The starting design is an antibody Fv modelled against a thioredoxin family protein from Halocynthiibacter. All structures described here are computed, and every statement about binding is a prediction drawn from a modelled interface, with nothing measured.

Target: MKRRDFIAGAILAVSLPFAAISGETVEYKPGLVDEALAEGKTVFVDFGTDWCTTCAAQKRAVEALRDENPAYDDAITFVYVNWDQYSKDALSKRLKIPRRSVLVALRGNTEIGRVTLGTSKKEIKALLDAALASS

Starting design: VH: EVKLVESGGGLVKPGGSLKLSCAASGFTISSTAISWVRQTPEKRLEWVATISIDGSSTYSLDSVKGRFTFFRDNARNTLYLQMSSLRSEDTAMYFCSRLDDDLGPAYWGQGTLVTVSS VL: DVLMTQTPLSLPVGLGDQASISCRSSQSLLQYEDYIFLEWYLQKPGQSPKLLIYKASDRASGVPDRFSGSGSGTDFTLKISRVEAEDLGVYYCFQNLQPLFTFGGGTKLEIK

Co-folded model of the target and the binder:
Amino acid sequence: MKRRDFIAGAILAVSLPFAAISGETVEYKPGLVDEALAEGKTVFVDFGTDWCTTCAAQKRAVEALRDENPAYDDAITFVYVNWDQYSKDALSKRLKIPRRSVLVALRGNTEIGRVTLGTSKKEIKALLDAALASS
Amino acid sequence: EVKLVESGGGLVKPGGSLKLSCAASGFTISSTAISWVRQTPEKRLEWVATISIDGSSTYSLDSVKGRFTFFRDNARNTLYLQMSSLRSEDTAMYFCSRLDDDLGPAYWGQGTLVTVSS
Amino acid sequence: DVLMTQTPLSLPVGLGDQASISCRSSQSLLQYEDYIFLEWYLQKPGQSPKLLIYKASDRASGVPDRFSGSGSGTDFTLKISRVEAEDLGVYYCFQNLQPLFTFGGGTKLEIK
């Protein structure tokens, strides 16, 4: 039997529970990004809104790239920050997020890069690849 | 070429209902911010509502909440505005407009006139 | 809500004169010295509004350079260096910072 029986051989049980979680993006709450960075994670942050055309185009590009290369999900924590709600939040202030439609990659105390208003798959892939390389 | 065509306006008594349509061409409304904007007889512009890209949320004037309902019909590439409990202050030319994120309502239709009068 | 106050409400000018229109917002439209969420629109008679200026000072495509926008924070100005007959109509400032988006009350530019 395999699958979720989970107690046979110690090594086997650990790896199987995560097979189906591709494409997860975590909704921001204050402190979430800082906690992930303190745990040594690479974080990719989408500052957007749900009514914004460029935000939607960026989200589609990120989702397509994640579907094409599972290594992004393996190495990167993806976070969505509703900029209408959190534009004055401590995270947005610290990163000086000037507007919606900003993608930012972070690790430790370092900003790896950002895309402001860009929607091309090529430009967004370059940011994701830089985040992956830093992992 | 981007085009927006509003229709469904007319004369209605207070308390009445109308359904406005905004037919879009040259782009797909399913991935685009589109809004309703109205212009009063005094030439004041009021932004009325925006619908989220996935259609799950509506951002609208408090004065129209509960009376105006906003829909996307992606199959027809058309945005609808169902108006009910109309008041004289709802008298206006109603435009639909495409918002670009760097720009506000950059593409406008020609509008459809709603007159609410006894 | 962000209140947008325009002055004057009516602006009579002679052709070839300079015109200046003010807009004040109740909140800053500048975010972190980078983006300014202020736009200007012109509605000519019988037409829908058309974008003139975005980001407070950037001219939209096809807009003549006699139109210039300036300002930051809460105080903004649109100038027309030499008014032409085609410039007549109602000018609106607009904030696109977040919903609910709001327009100024309008300024009618008309011949003396």

Residues are numbered sequentially along each chain. The heavy chain covers the target stretch from D50 to A56. Heavy-chain I53 and Y59 hydrogen bond to target D50, the backbone of heavy-chain A33 bonds to target T53, and heavy-chain D101 bonds to target T54. The light chain lies across target W83 and the loop from K96 to R100, with light-chain Y35 and F37 against target R99. Both chains meet around target W51.

For heavy-chain L103K + light-chain D58N, the predicted annotation is affinity-enhancing. Neither position, in CDR-H3 and CDR-L2 respectively, touches the target steadily before or after, so the contacts do not explain the gain. The pair makes the binder more positive and might act through overall charge or loop conformation, but the two contributions cannot be separated. Both mutations are carried forward.

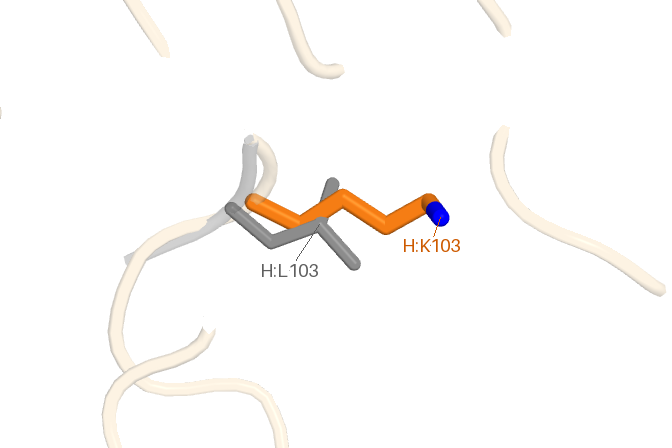
Heavy-chain L103K, with the old side chain in gray and the new in orange; target residues, blue in these close-ups, are too distant to be drawn here. Dashes in these pictures mark polar contacts in a single prediction; only those that persist from model to model count as bonds in the text.

Variant heavy-chain A33E + Y59V is annotated in the prediction as strongly affinity-lowering. A33, in CDR-H1, bonds through its backbone to target T53, while Y59, in CDR-H2, bonds to target D50 and rests against D50 and W51. The variant cannot be placed on the target reliably, so its contacts are unknown. Glutamate brings bulk and charge to a small site, and valine has neither the reach nor the hydroxyl of tyrosine. Either could be responsible, and neither is kept.

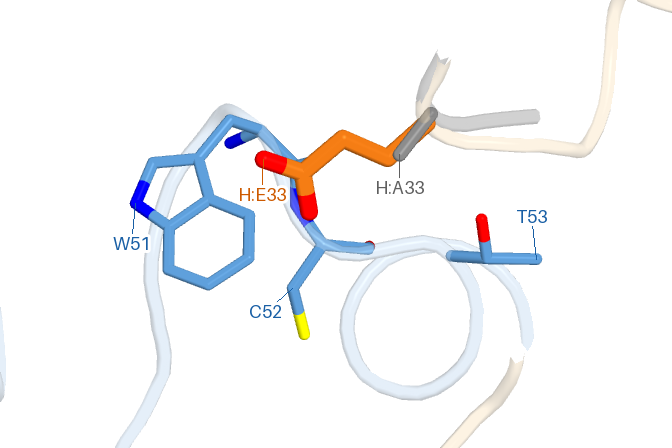
Heavy-chain A33E, laid onto the earlier design's pose, with target W51, C52 and T53.

When heavy-chain S57T + A106V is introduced into the best design so far, predicted binding is essentially unchanged. Position 57, in CDR-H2, only grazes target D50 as either serine or threonine, and position 106, in CDR-H3, has no lasting contact. These modest additions of bulk appear to find nothing to engage, and they are not adopted.

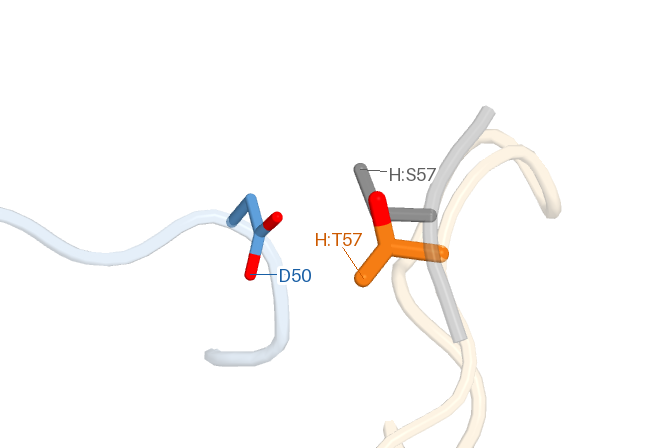
Heavy-chain S57T beside target D50.

The computed annotation for heavy-chain S31Q + P105L is affinity-enhancing. S31, in CDR-H1, only brushes target T53 and R60, whereas the longer glutamine lies along R60 and hydrogen bonds to it. Position 105, in CDR-H3, stays clear of the target, although replacing proline may alter how that loop settles. Light-chain Q98 also gains contact with target D84, including a bond to its backbone. The gain belongs to the pair, and both mutations enter the best design so far.

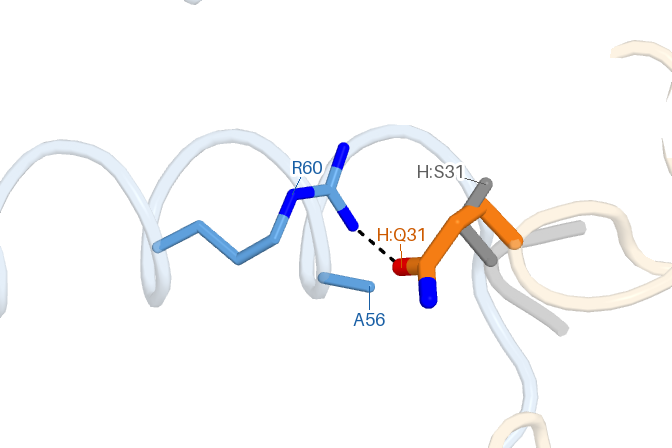
Heavy-chain S31Q with target A56 and R60.

Variant heavy-chain Q31S + D101E is predicted to be affinity-lowering. The return to serine gives up the bond to target R60. In CDR-H3, D101 hydrogen bonds to both the side chain and the backbone of target T54; glutamate loses this bonding and forms salt bridges with target R99 and R100. The new charge pairing evidently does not make up for what the two mutations cost, and the variant is set aside.

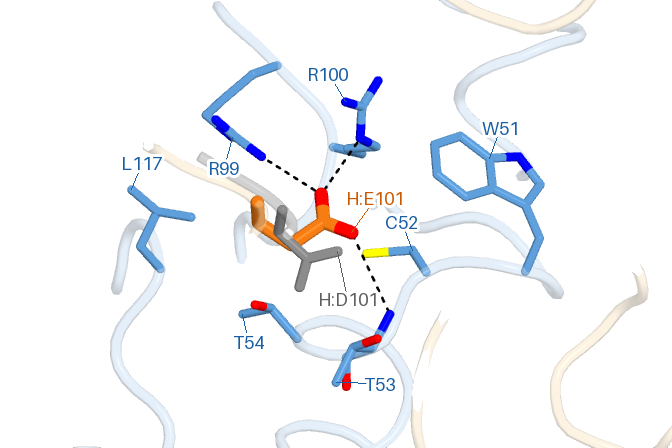
Heavy-chain D101E among target C52, T53, T54, R99 and R100.

With heavy-chain A33Q introduced, modelled binding is weakened. Glutamine keeps the backbone bond to target T53 and adds contact with target W51. However, light-chain Y32 loses contact with target I97, and light-chain Q98 loses its bond to the backbone of target D84. A larger side chain here may shift the whole Fv, a reading that also fits the earlier variant containing A33E. Alanine stays.

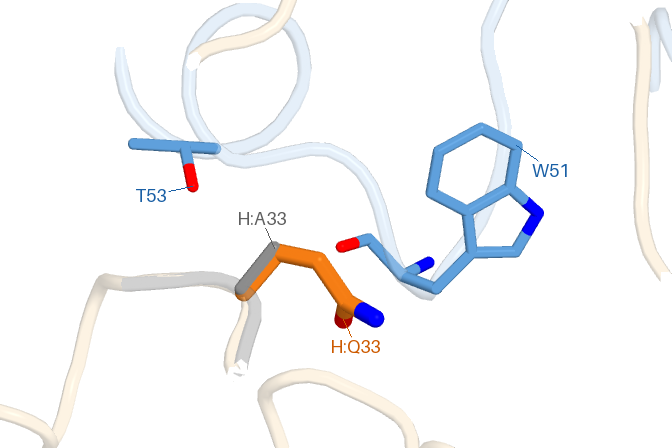
Heavy-chain A33Q with target W51 and T53.

For heavy-chain A106V alone, the predicted annotation is affinity-neutral. Neither residue has a steady contact with the target. Light-chain Q98 exchanges its bond to the backbone of target D84 for one to target S87 and meets target W83, apparently an even trade. The mutation is not retained.

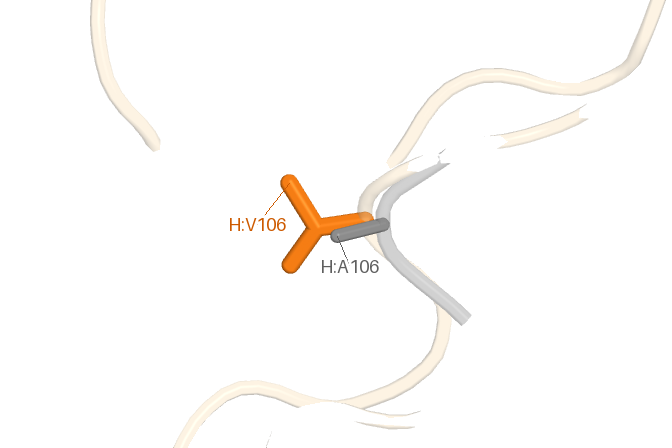
Heavy-chain A106V, with no target residue near enough to be drawn.

Variant light-chain Q98D + P99K is annotated by the prediction as affinity-preserving. In CDR-L3, aspartate 98 loses glutamine's contact with target D84 and only skims target W51. Lysine 99 maintains proline's contact with W51 and also reaches D84. Elsewhere, the bond from heavy-chain Q31 to target R60 disappears, as does the contact of light-chain L97 with target W83. Lysine beside an acidic residue may offset these losses, or they may matter little. The best design so far stands.

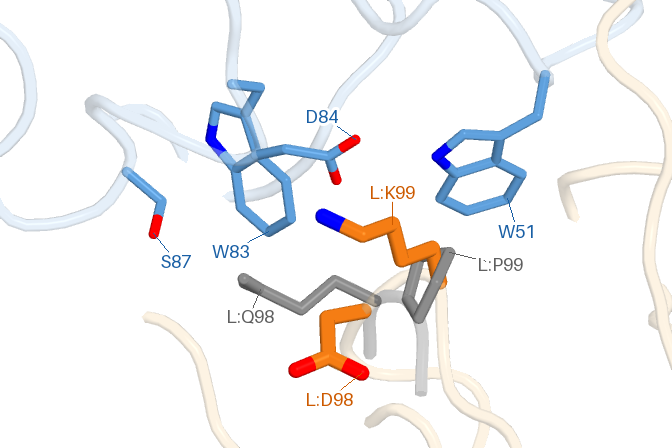
Light-chain Q98D + P99K with target W51, W83, D84 and S87.

Introducing light-chain Y32N leaves expected binding essentially unchanged. The CDR-L1 tyrosine rests against target K96, I97 and P98. Asparagine stays against K96 and I97 and hydrogen bonds to the backbone of target S92 and I97, while heavy-chain D101 loses a bond to target T54. Polar contact with exposed backbone seems able to stand in for the ring, but without net benefit, so tyrosine remains.

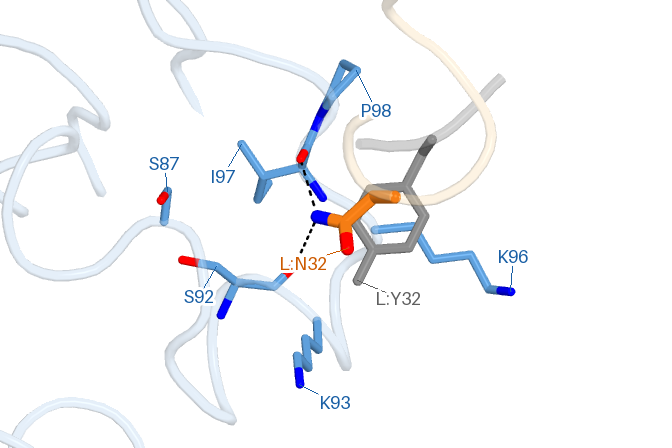
Light-chain Y32N with target S92, K96, I97 and P98.

The predicted annotation for heavy-chain D101L + light-chain Y35I is strongly affinity-reducing. Leucine cannot make the side-chain hydrogen bonds that aspartate offers target T54, and isoleucine removes the CDR-L1 ring that lies against target R99. No dependable bound arrangement emerges, so these are inferences from the old contacts, and the loss cannot be assigned to either mutation. Both are discarded.

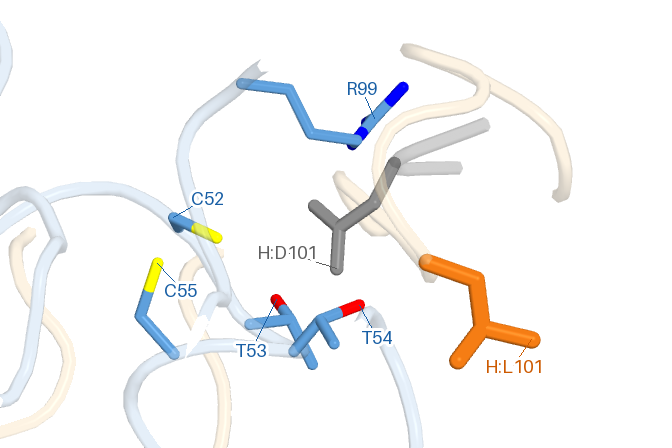
Heavy-chain D101L with target C52, T53, T54, C55 and R99.

Variant heavy-chain D101P is computed to be strongly affinity-lowering. Proline still touches target C52 and T54 and has a backbone bond to target R100, and heavy-chain S57 gains a bond to target D50. The hydrogen bonding to T54, however, is gone. This single mutation shows that the position matters. Together with the glutamate and leucine variants, it suggests that a short polar side chain fits best, although proline may also distort CDR-H3. Aspartate is kept.

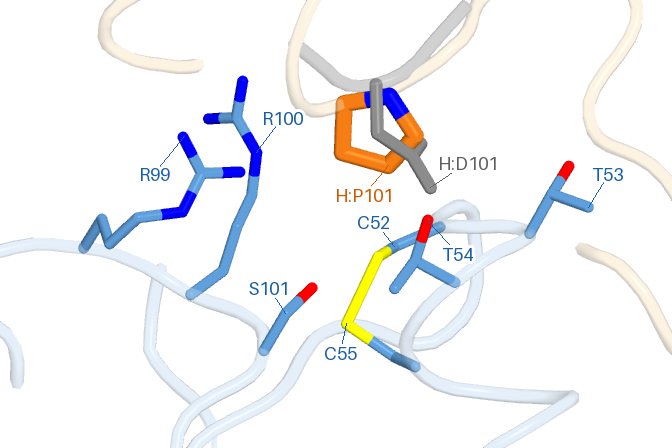
Heavy-chain D101P with target C52, T54, R99 and R100.

When heavy-chain Y59D + light-chain Y35F is introduced, predicted binding is weakened. Aspartate 59 abandons target D50 and W51 and sits near the like charge of target D84. Phenylalanine 35 stays against target R99 and adds contact with target P98, T116 and L117. The heavy chain also shifts, with A33 losing its bond to target T53 and Q31 its packing against target R60. Repulsion and lost contact at position 59 are a plausible cause, though not an isolated one. Neither mutation is adopted.

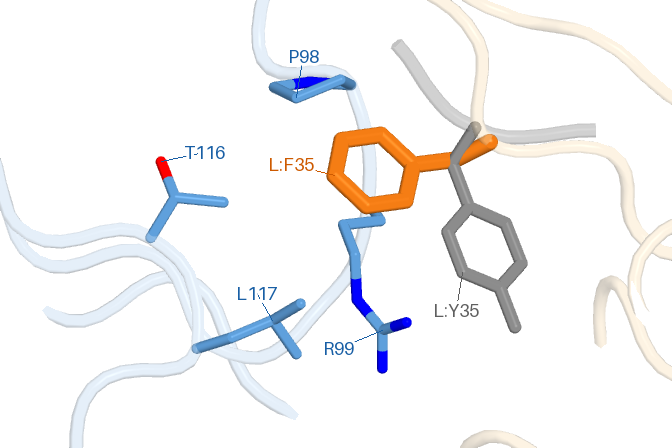
Light-chain Y35F with target P98, R99, T116 and L117.

For heavy-chain Y59H, the computed annotation is affinity-neutral. Histidine preserves the hydrogen bond to target D50 and the contact with target W51, and heavy-chain S57 gains a bond to D50. Set beside the variants carrying valine and aspartate, this suggests that the site suits a ring able to donate a hydrogen bond. Tyrosine stays in the best design so far.

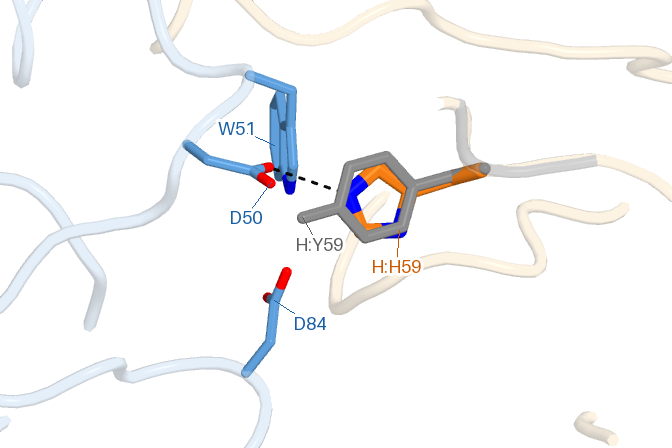
Heavy-chain Y59H with target D50, W51 and D84.

Variant light-chain Q31M is annotated in the prediction as affinity-enhancing. The CDR-L1 glutamine lies against target W83 and P98 and bonds to the backbone of target S87. Methionine fits against W83, S87 and P98, while light-chain Y32 takes up the bond to the S87 backbone and light-chain Y35 gains contact with P98. A flexible nonpolar side chain probably suits the tryptophan and proline surfaces better than an amide does, especially when a neighbour supplies the hydrogen bond. The mutation is carried forward.

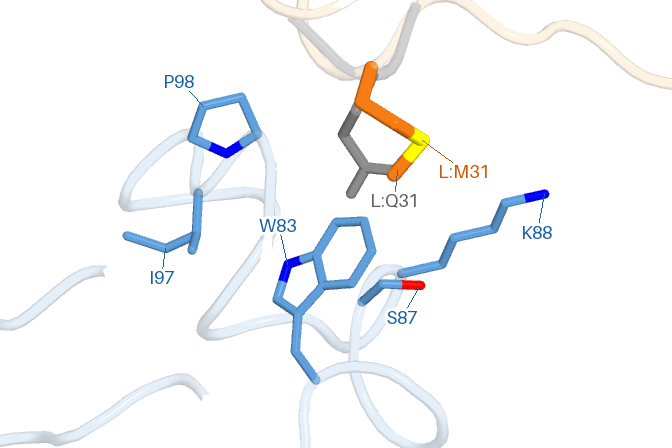
Light-chain Q31M with target W83, S87 and P98.

Introducing heavy-chain D102N + light-chain F37Q weakens modelled binding. Asparagine 102, in CDR-H3, trades contact with target L117 for a hydrogen bond to target R99, and removes a negative charge near that arginine. Glutamine 37, in CDR-L1, hardly reaches target R99 and R100, whereas phenylalanine sits against W83 and R99. Heavy-chain A33 again loses its bond to target T53. The missing ring, the missing charge or both may be responsible, and the variant is dropped.

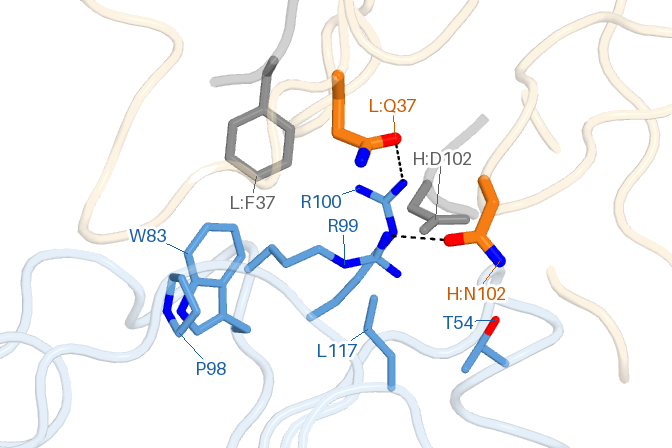
Heavy-chain D102N + light-chain F37Q with target W83, R99, R100 and L117.

The predicted annotation for heavy-chain Q31S alone is affinity-neutral. Serine loses the bond and packing with target R60, so that contact appears dispensable. This points toward P105L as the source of the earlier paired gain, and toward D101E as the source of the earlier paired loss, although the background now includes light-chain M31. Glutamine is retained.

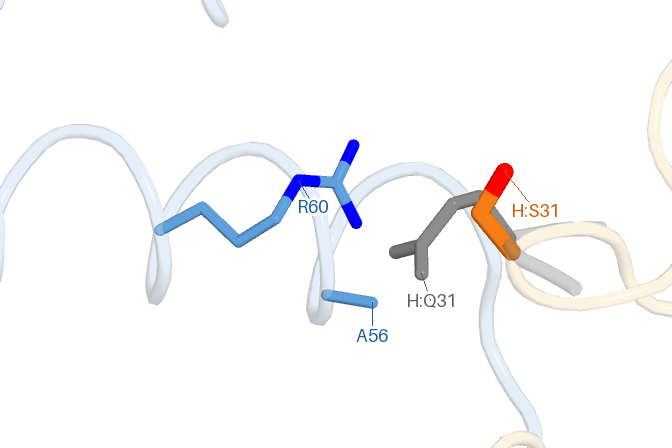
Heavy-chain Q31S with target A56 and R60.

The best design overall carries heavy-chain S31Q + L103K + P105L and light-chain Q31M + D58N. It is predicted to bind far better than the starting design, and its interface is modelled with confidence.

Final design: VH: EVKLVESGGGLVKPGGSLKLSCAASGFTISQTAISWVRQTPEKRLEWVATISIDGSSTYSLDSVKGRFTFFRDNARNTLYLQMSSLRSEDTAMYFCSRLDDDKGLAYWGQGTLVTVSS VL: DVLMTQTPLSLPVGLGDQASISCRSSQSLLMYEDYIFLEWYLQKPGQSPKLLIYKASNRASGVPDRFSGSGSGTDFTLKISRVEAEDLGVYYCFQNLQPLFTFGGGTKLEIK

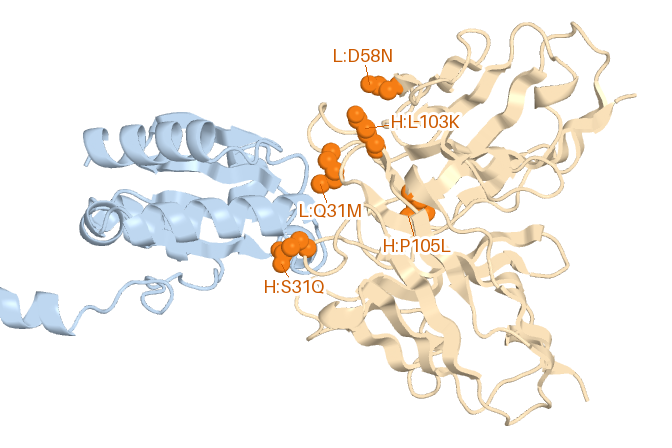
The whole final complex, with the target in pale blue, the binder in pale orange and the side chains that differ from the start as orange spheres.

Against this target, the predictions favor a binder that holds the D50 to T54 stretch while covering W83 and the P98 to R100 loop. The best-supported choices are aspartate at heavy-chain 101 facing target T54, a small residue at heavy-chain 33 beside T53, and tyrosine or histidine at heavy-chain 59 for D50 and W51. Heavy-chain I53 and light-chain N96, L97 and F101 also support the interface, but are untested.

On the light-chain side, the predictions favor methionine at position 31 against target W83 and P98. Aromatic rings at light-chain 35 and 37 and aspartate at heavy-chain 102 are worth keeping near target R99, though that evidence comes only from paired mutations. Heavy-chain K103 and L105 and light-chain N58 accompany predicted gains without steady target contact, while heavy-chain 31 and 106 and light-chain 32 tolerate the substitutions tried. The changes to avoid are added bulk at heavy-chain 33, proline at heavy-chain 101 and probably longer or nonpolar residues there, and an acid at heavy-chain 59 near target D84. An extra hydrogen bond or salt bridge does not by itself signal better predicted binding.